Designing a minibinder against a quercetin dioxygenase-like cupin

The target was a quercetin dioxygenase-like cupin family protein from Comamonadaceae.

Target sequence: MALPHTASSEIVRIAPLGTALAGAVTSAILKANELEVIRIVVPKGKTLPQHQVPGEITFYCIEGEVELQTERAAQVLAAGDFVHLRGGAAHALTGHTDASLLLTISLCTARDGLPG

Starting binder sequence: VKKKLSEKERYERFLKMVKKYSKKHGLSASEILFLLYFFLPYQDNDDFDDEDFEEIAKEKLKERNQ

All structures were computer models, and all effects on binding were predicted from them rather than measured.

The first step was R64Y, in the binder's third helix. Arg64 formed a salt bridge with target Glu36, touched Ala28, hydrogen-bonded through the backbone to His5 and lay against the similarly charged Lys31. The variant ranked about the same, so the starting design remained the incumbent, the best so far. Tyr64 kept those neighbors, hydrogen-bonded to Glu36 and reached target Ile38. Relief from charge repulsion may have offset the lost salt bridge.

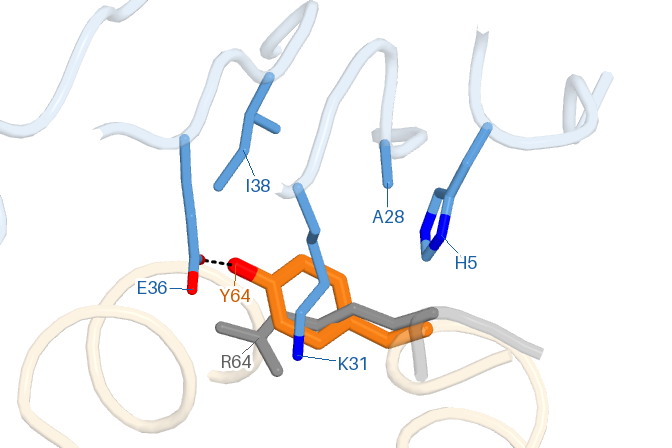
R64Y, with the old side chain in gray, the new one in orange and target His5, Ala28, Lys31, Glu36 and Ile38 in blue. Here and below, any dashes link polar atoms that lie close in one sampled model; the description keeps to bonds found in a majority of the models.

Step two, L40H/P41I, altered the second helix, where Leu40 lay against target Val42, Pro43 and Leu48, and Pro41 against Pro43. The pair was predicted to be harmful. No reliable binding arrangement emerged, so there were no new contacts to interpret. A polar histidine may have suited this nonpolar patch poorly, or replacing proline may have changed the local backbone.

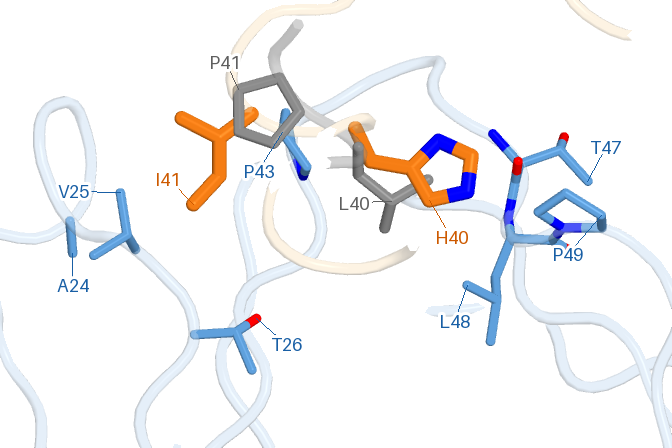
L40H/P41I, overlaid on the incumbent's pose, near target Thr26, Pro43 and Leu48.

Step three combined S30L/F34H/Y37W/R64H. Binder Ser30 and Arg64 both bonded to target Glu36, while Phe34 covered Thr26, Ser27, Ala28 and Ile38. Binder Tyr37 made a backbone hydrogen bond to target Thr26 and nestled among Ile40, Leu48, Leu93 and Leu103. The variant ranked worse and could not be placed with confidence. Disturbing polar partners and aromatic packing together may have been too much, but no single substitution could be blamed.

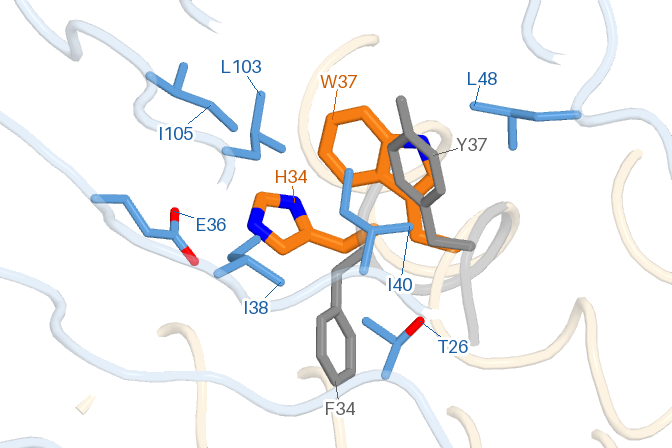
Y37W and F34H with target Thr26, Ile38, Ile40, Leu48 and Leu103.

In step four, Y11H replaced a first-helix tyrosine that rested on target Pro49. It was predicted to be helpful and was carried forward. His11 touched Thr47 as well as Pro49. Elsewhere, binder Phe14 gained contact with target Leu48, and binder Gln43 hydrogen-bonded to the backbone of Thr47. The smaller ring probably let this part of the binder settle closer to the target.

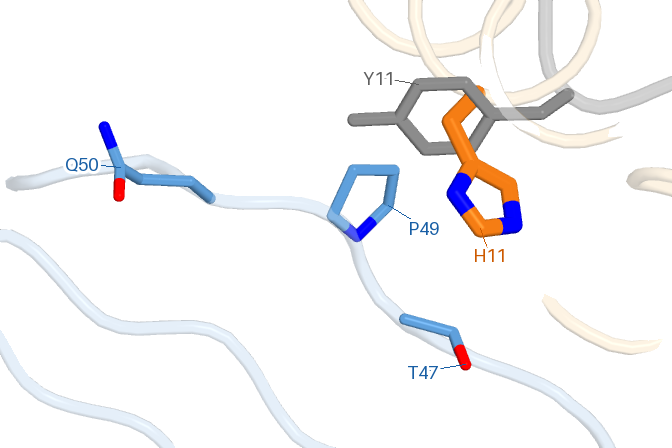
Y11H beside target Thr47, Pro49 and Gln50.

Step five, Q43I, exchanged the second-helix glutamine that had just formed that bond to target Thr47. The design ranked better and became the incumbent. Ile43 gave up the hydrogen bond and leaned on target Pro49 instead. Covering the nonpolar proline ring may have been worth more than a polar bond that had to compete with water.

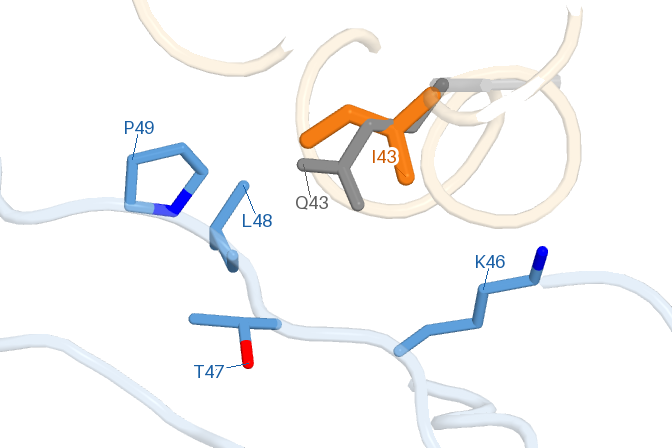
Q43I alongside target Lys46, Thr47, Leu48 and Pro49.

Step six tried H11M, replacing the histidine that touched target Thr47 and Pro49. This ranked far worse. Met11 retained only Pro49, while binder Phe14 lost target Leu48 and Pro49, and binder Leu15 lost Pro49. Losses spreading along the first helix suggested that histidine helped position its neighbors in a way that flexible methionine could not.

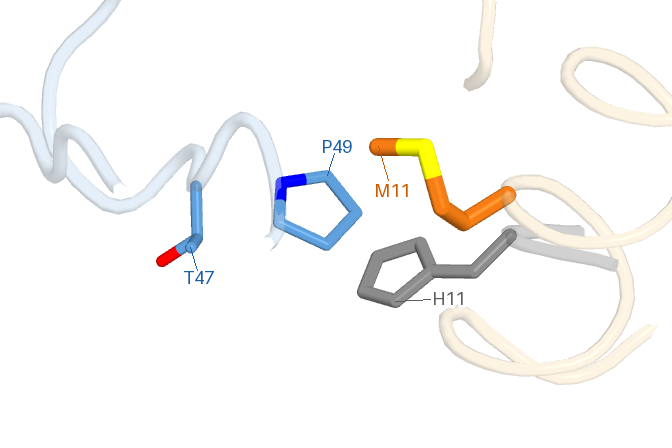
H11M near target Thr47 and Pro49, with the old binder overlaid on the new pose.

With H11Y, step seven swapped the same histidine, at target Thr47 and Pro49, for the original tyrosine. The reversion was predicted to be very harmful, and His11 stayed. The model gave no dependable pose to explain why. Tyrosine had been accommodated in the starting design, so its bulk may have been harder to fit once Ile43 also lay against Pro49.

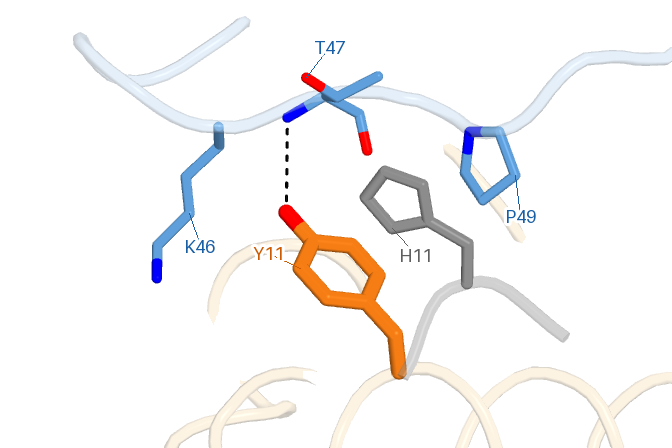
H11Y with target Lys46, Thr47 and Pro49.

Step eight introduced L33Q/L36D/P41I/D44L along the second helix and the following loop. Leu33 touched target Val53, Leu103 and Ile105, Leu36 touched Leu48 and His51, Pro41 met Pro43, and Asp44 formed a salt bridge with Lys46. The combination ranked far worse, with no trustworthy placement. It put polar groups on largely nonpolar surfaces and removed a charge pair, either of which could have contributed.

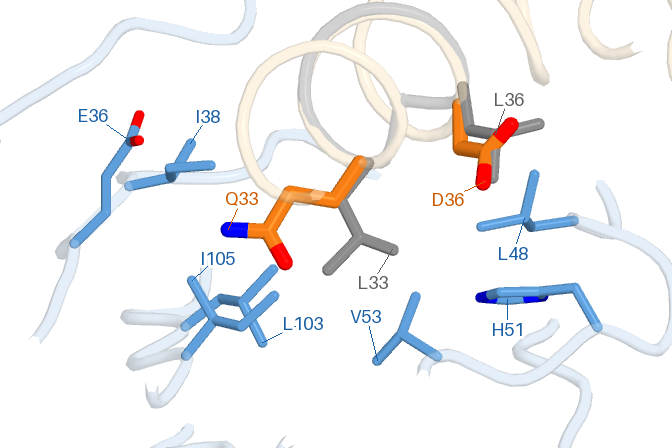
L33Q and L36D, overlaid on the incumbent's pose, near target Leu48, His51, Val53 and Leu103.

Step nine was S6T/L36M. Ser6 sat in a binder loop without lasting target contact, while Leu36 lay against target Leu48 and His51. The pair was predicted to be helpful, and both substitutions joined the incumbent. Thr6 likewise found no steady partner, and Met36 had the same partners as leucine, so the contacts did not explain the gain. Methionine's longer, pliable chain may have fitted more closely, though it was not introduced alone.

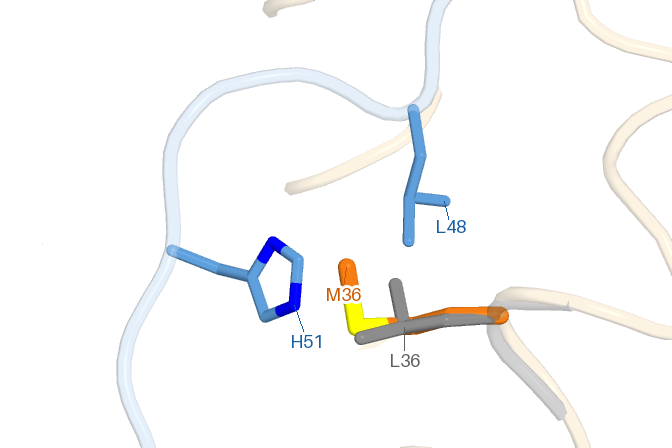
L36M next to target Leu48 and His51.

Step ten brought E7D/F34Y/Y37W/F38I. Binder Glu7 only grazed target Thr47, Phe34 covered Thr26, Ser27 and Ile38, and Phe38 touched Val25, while Tyr37 occupied its hydrophobic pocket and bonded to Thr26. The result ranked far worse. Trp37 lost the backbone hydrogen bond and its contact with target Leu103. Tyr34 shifted toward Ala28, Ile38 moved to Thr26, and Asp7 had no stable partner. The new shapes probably disrupted a close fit among the binder's aromatic rings, although their separate effects were unknown.

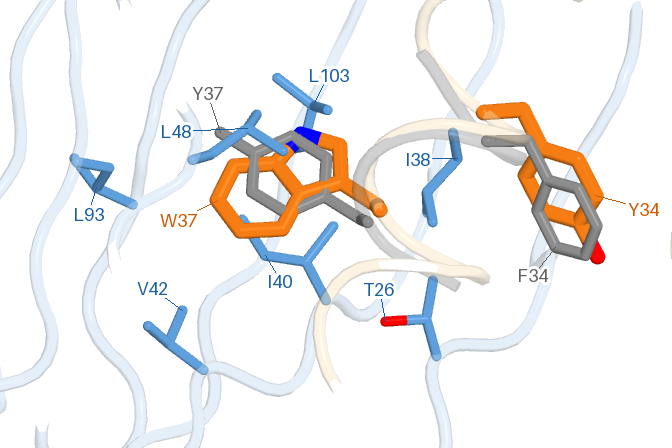
Y37W and F34Y among target Thr26, Ile38, Ile40, Leu48, Leu93 and Leu103.

In step eleven, M36T changed the methionine spanning target Leu48 and His51. It was predicted to be strongly harmful. Thr36 still met Leu48 but no longer reached His51, which both leucine and methionine had touched. Threonine was probably too short, and its branching near the backbone is also less favorable in a helix.

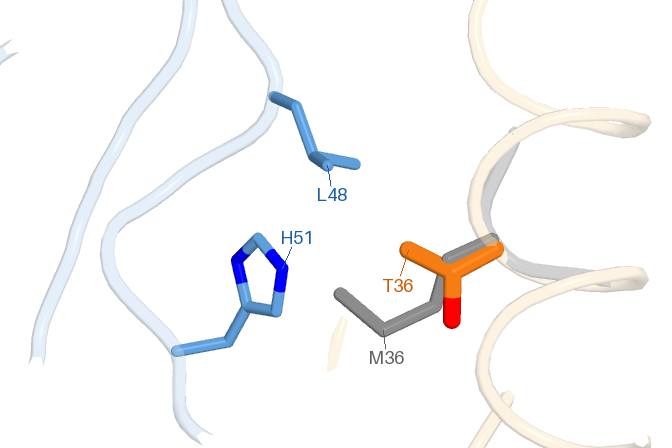
M36T next to target Leu48 and His51.

Step twelve combined V1M/L15M/K16R/R64Y. Val1 and Lys16 had no persistent target contacts, and Leu15 touched target Pro49. Arg64 still met target His5 and Ala28 and paired with Glu36, close to positively charged Lys31. This design ranked better, and all four substitutions were kept. Met1 and Arg16 found no steady partners, and Met15 stayed on Pro49. Tyr64 lacked the His5 bond but lay across Ala28, Lys31 and Ile38 and hydrogen-bonded to Glu36. Broader packing without repulsion may have helped, yet R64Y alone had been neutral in step one, so the gain may have depended on its companions or on earlier changes.

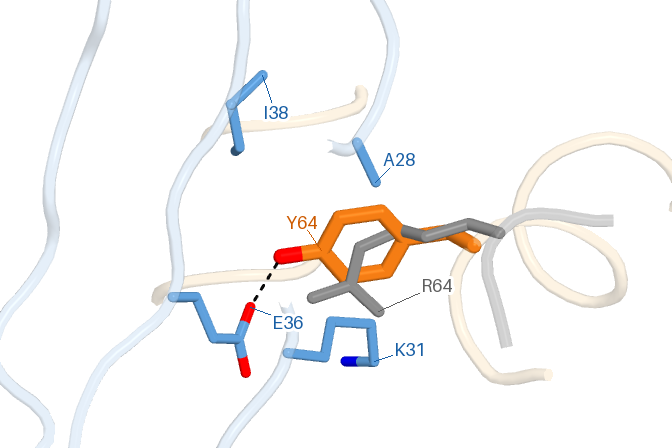
R64Y with target Ala28, Lys31, Glu36 and Ile38.

Step thirteen was H11Q/F14W/L40W/I43S. Binder His11, Phe14 and Ile43 clustered around target Pro49, while Leu40 touched Val42, Pro43, Lys46 and Leu48. Together the substitutions were predicted to be very harmful. Trp40 added a hydrogen bond to the backbone of target Thr47, and binder Tyr37 gained one to His51. However, Gln11 lost Thr47, and Trp14, Met15 and Ser43 all lacked contact with Pro49. The new bonds apparently could not make up for dismantling that cluster.

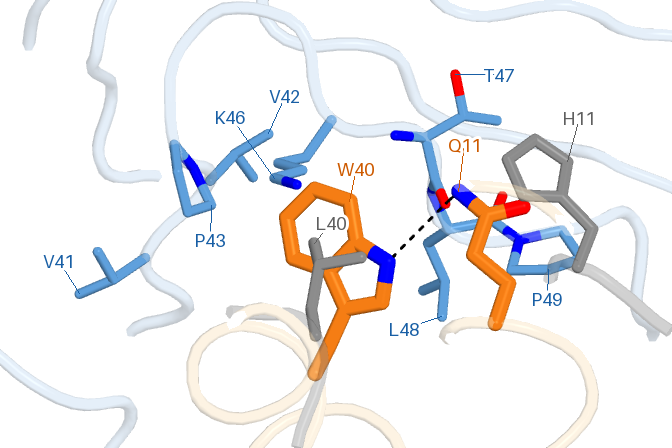
L40W and H11Q along target Val42, Pro43, Lys46, Thr47, Leu48 and Pro49.

Step fourteen, L33W, replaced the leucine seated against target Val53, Leu103 and Ile105. It ranked far worse than the incumbent. Trp33 reached target His51, Ile57 and His91 but left Leu103, while binder Ala29 lost target Pro54 and binder Tyr37 lost Val42. The large ring probably found its extra partners at the cost of unseating the second helix.

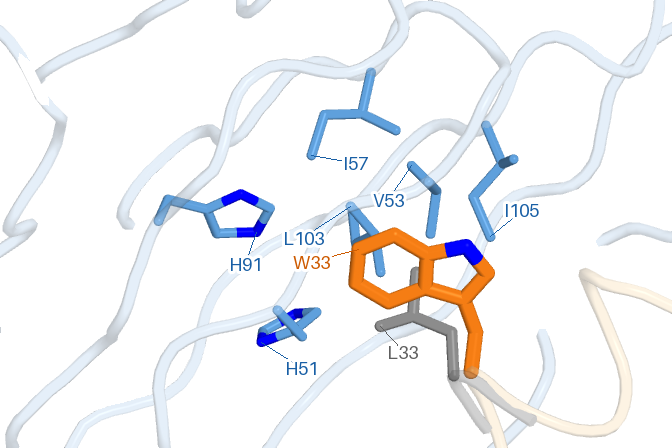
L33W among target His51, Val53, Ile57, His91, Leu103 and Ile105.

In step fifteen, L40E changed the leucine lying against target Val42, Pro43, Lys46 and Leu48. This was predicted to be highly harmful. The binder adopted a different pose, with Glu40 touching target Thr47 and Pro49. Burying a charge in the original, mostly nonpolar site was probably too costly, even with Lys46 nearby.

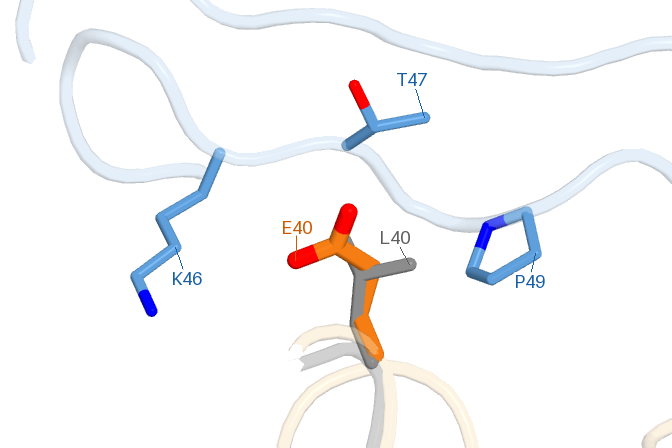
L40E near target Lys46, Thr47 and Pro49, with the old binder overlaid on the new pose.

Step sixteen paired M15I/Y64E. Met15 touched target Pro49, and Tyr64 covered Ala28, Lys31 and Ile38 while bonding to Glu36. The variant ranked worse. Ile15 kept Pro49, but Glu64 exchanged all of tyrosine's contacts for a hydrogen bond to target His5. Lost packing and repulsion from Glu36 were plausible causes, though a cost from Ile15 could not be excluded.

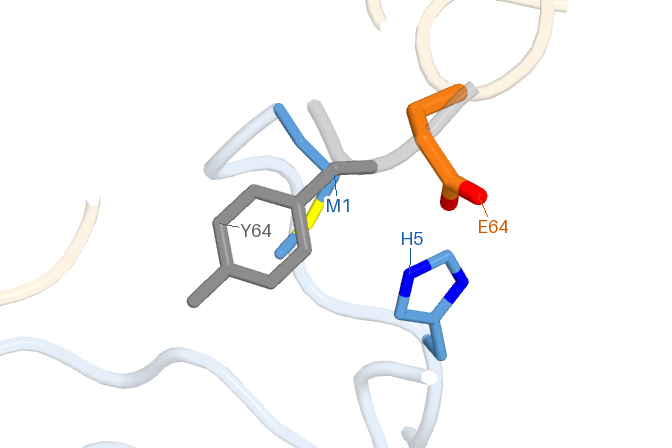
Y64E near target Met1 and His5, with the old binder overlaid on the new pose.

Step seventeen tried H11E/F38E/D49T/K60I. His11 met target Thr47 and Pro49, Phe38 rested on Val25, and binder Asp49 and Lys60 had no regular target partners. The set ranked far worse. The pose shifted, leaving Glu11 brushing the target's N-terminus, Glu38 hydrogen-bonded to His51 and His91, Ile60 on Pro49 and Thr49 still free. Binder Tyr37 lost its bond to target Thr26, Ala29 left Pro54, and Tyr64 left Ile38. The new charges may have drawn the binder out of register.

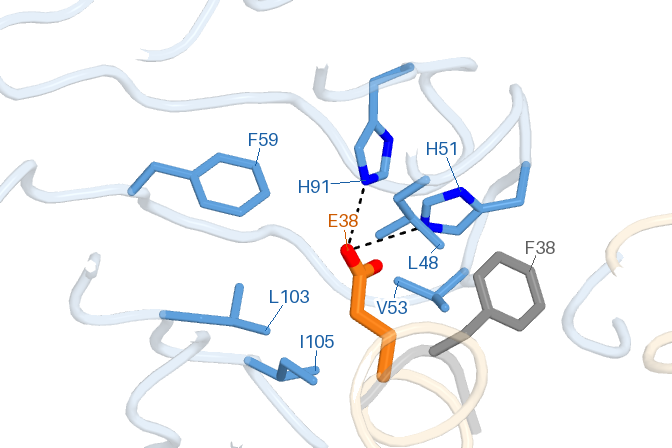
F38E near target His51, His91 and Leu103, with the old binder overlaid on the new pose.

Step eighteen, Q66M, changed the binder's C-terminal glutamine, which had no sustained target contact. It was predicted to be harmless but no improvement, and the incumbent stood. Met66 also found no steady partner, which likely explained the indifference.

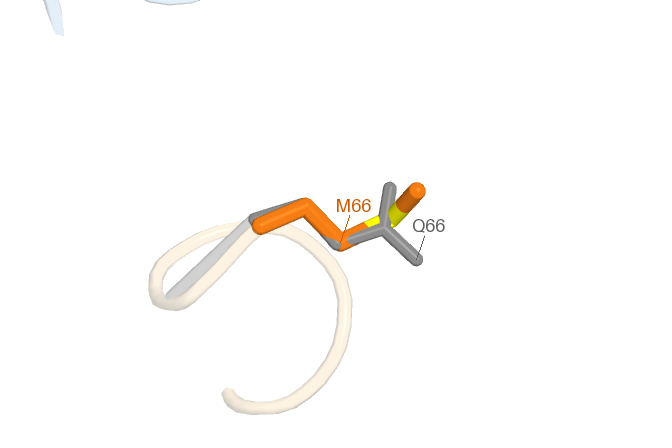
Q66M, with no target residue near enough to be drawn.

The best design overall carried V1M/S6T/Y11H/L15M/K16R/L36M/Q43I/R64Y. It ranked far better than the starting design, and its interface was predicted with confidence.

Final binder sequence: MKKKLTEKERHERFMRMVKKYSKKHGLSASEILFLMYFFLPYIDNDDFDDEDFEEIAKEKLKEYNQ

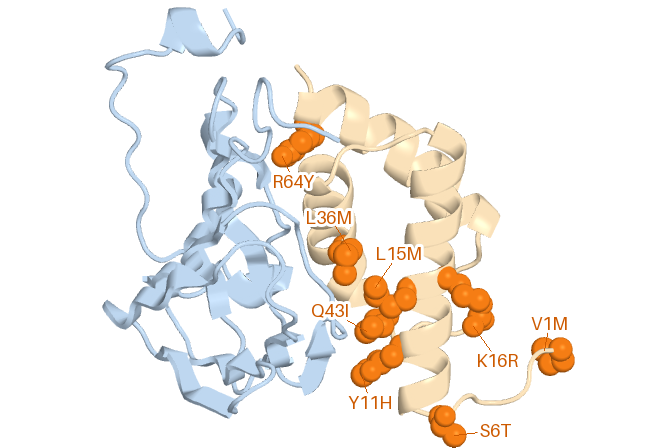
The final complex, with the target in pale blue, the binder in pale orange and side chains that differ from the start as orange spheres.

For this target, the predictions favored a second helix with a closely fitted hydrophobic face. Binder Tyr37 sat among target Ile40, Val42, Leu48, Leu93 and Leu103 and bonded to Thr26, with binder Phe34 and Phe38 alongside. Leucine was preferred to bulky tryptophan at binder position 33 and to charged glutamate at 40. Position 36 did best with a nonpolar chain long enough to reach target His51. Around target Thr47 and Pro49, the predictions favored histidine at binder position 11 and isoleucine at 43, the only gains traced to single substitutions, supported by Phe14 and Met15.

At the edges, the favored design paired binder Ser30 and Tyr64 with target Glu36, binder Asp44 with Lys46, and binder Asn65 with Lys31, although the individual value of these bonds was not established. Arginine or tyrosine could serve at position 64. The predictions argued against putting charges on the hydrophobic face, enlarging its well-fitted side chains to tryptophan, or uncovering target Pro49, even when new hydrogen bonds appeared in exchange.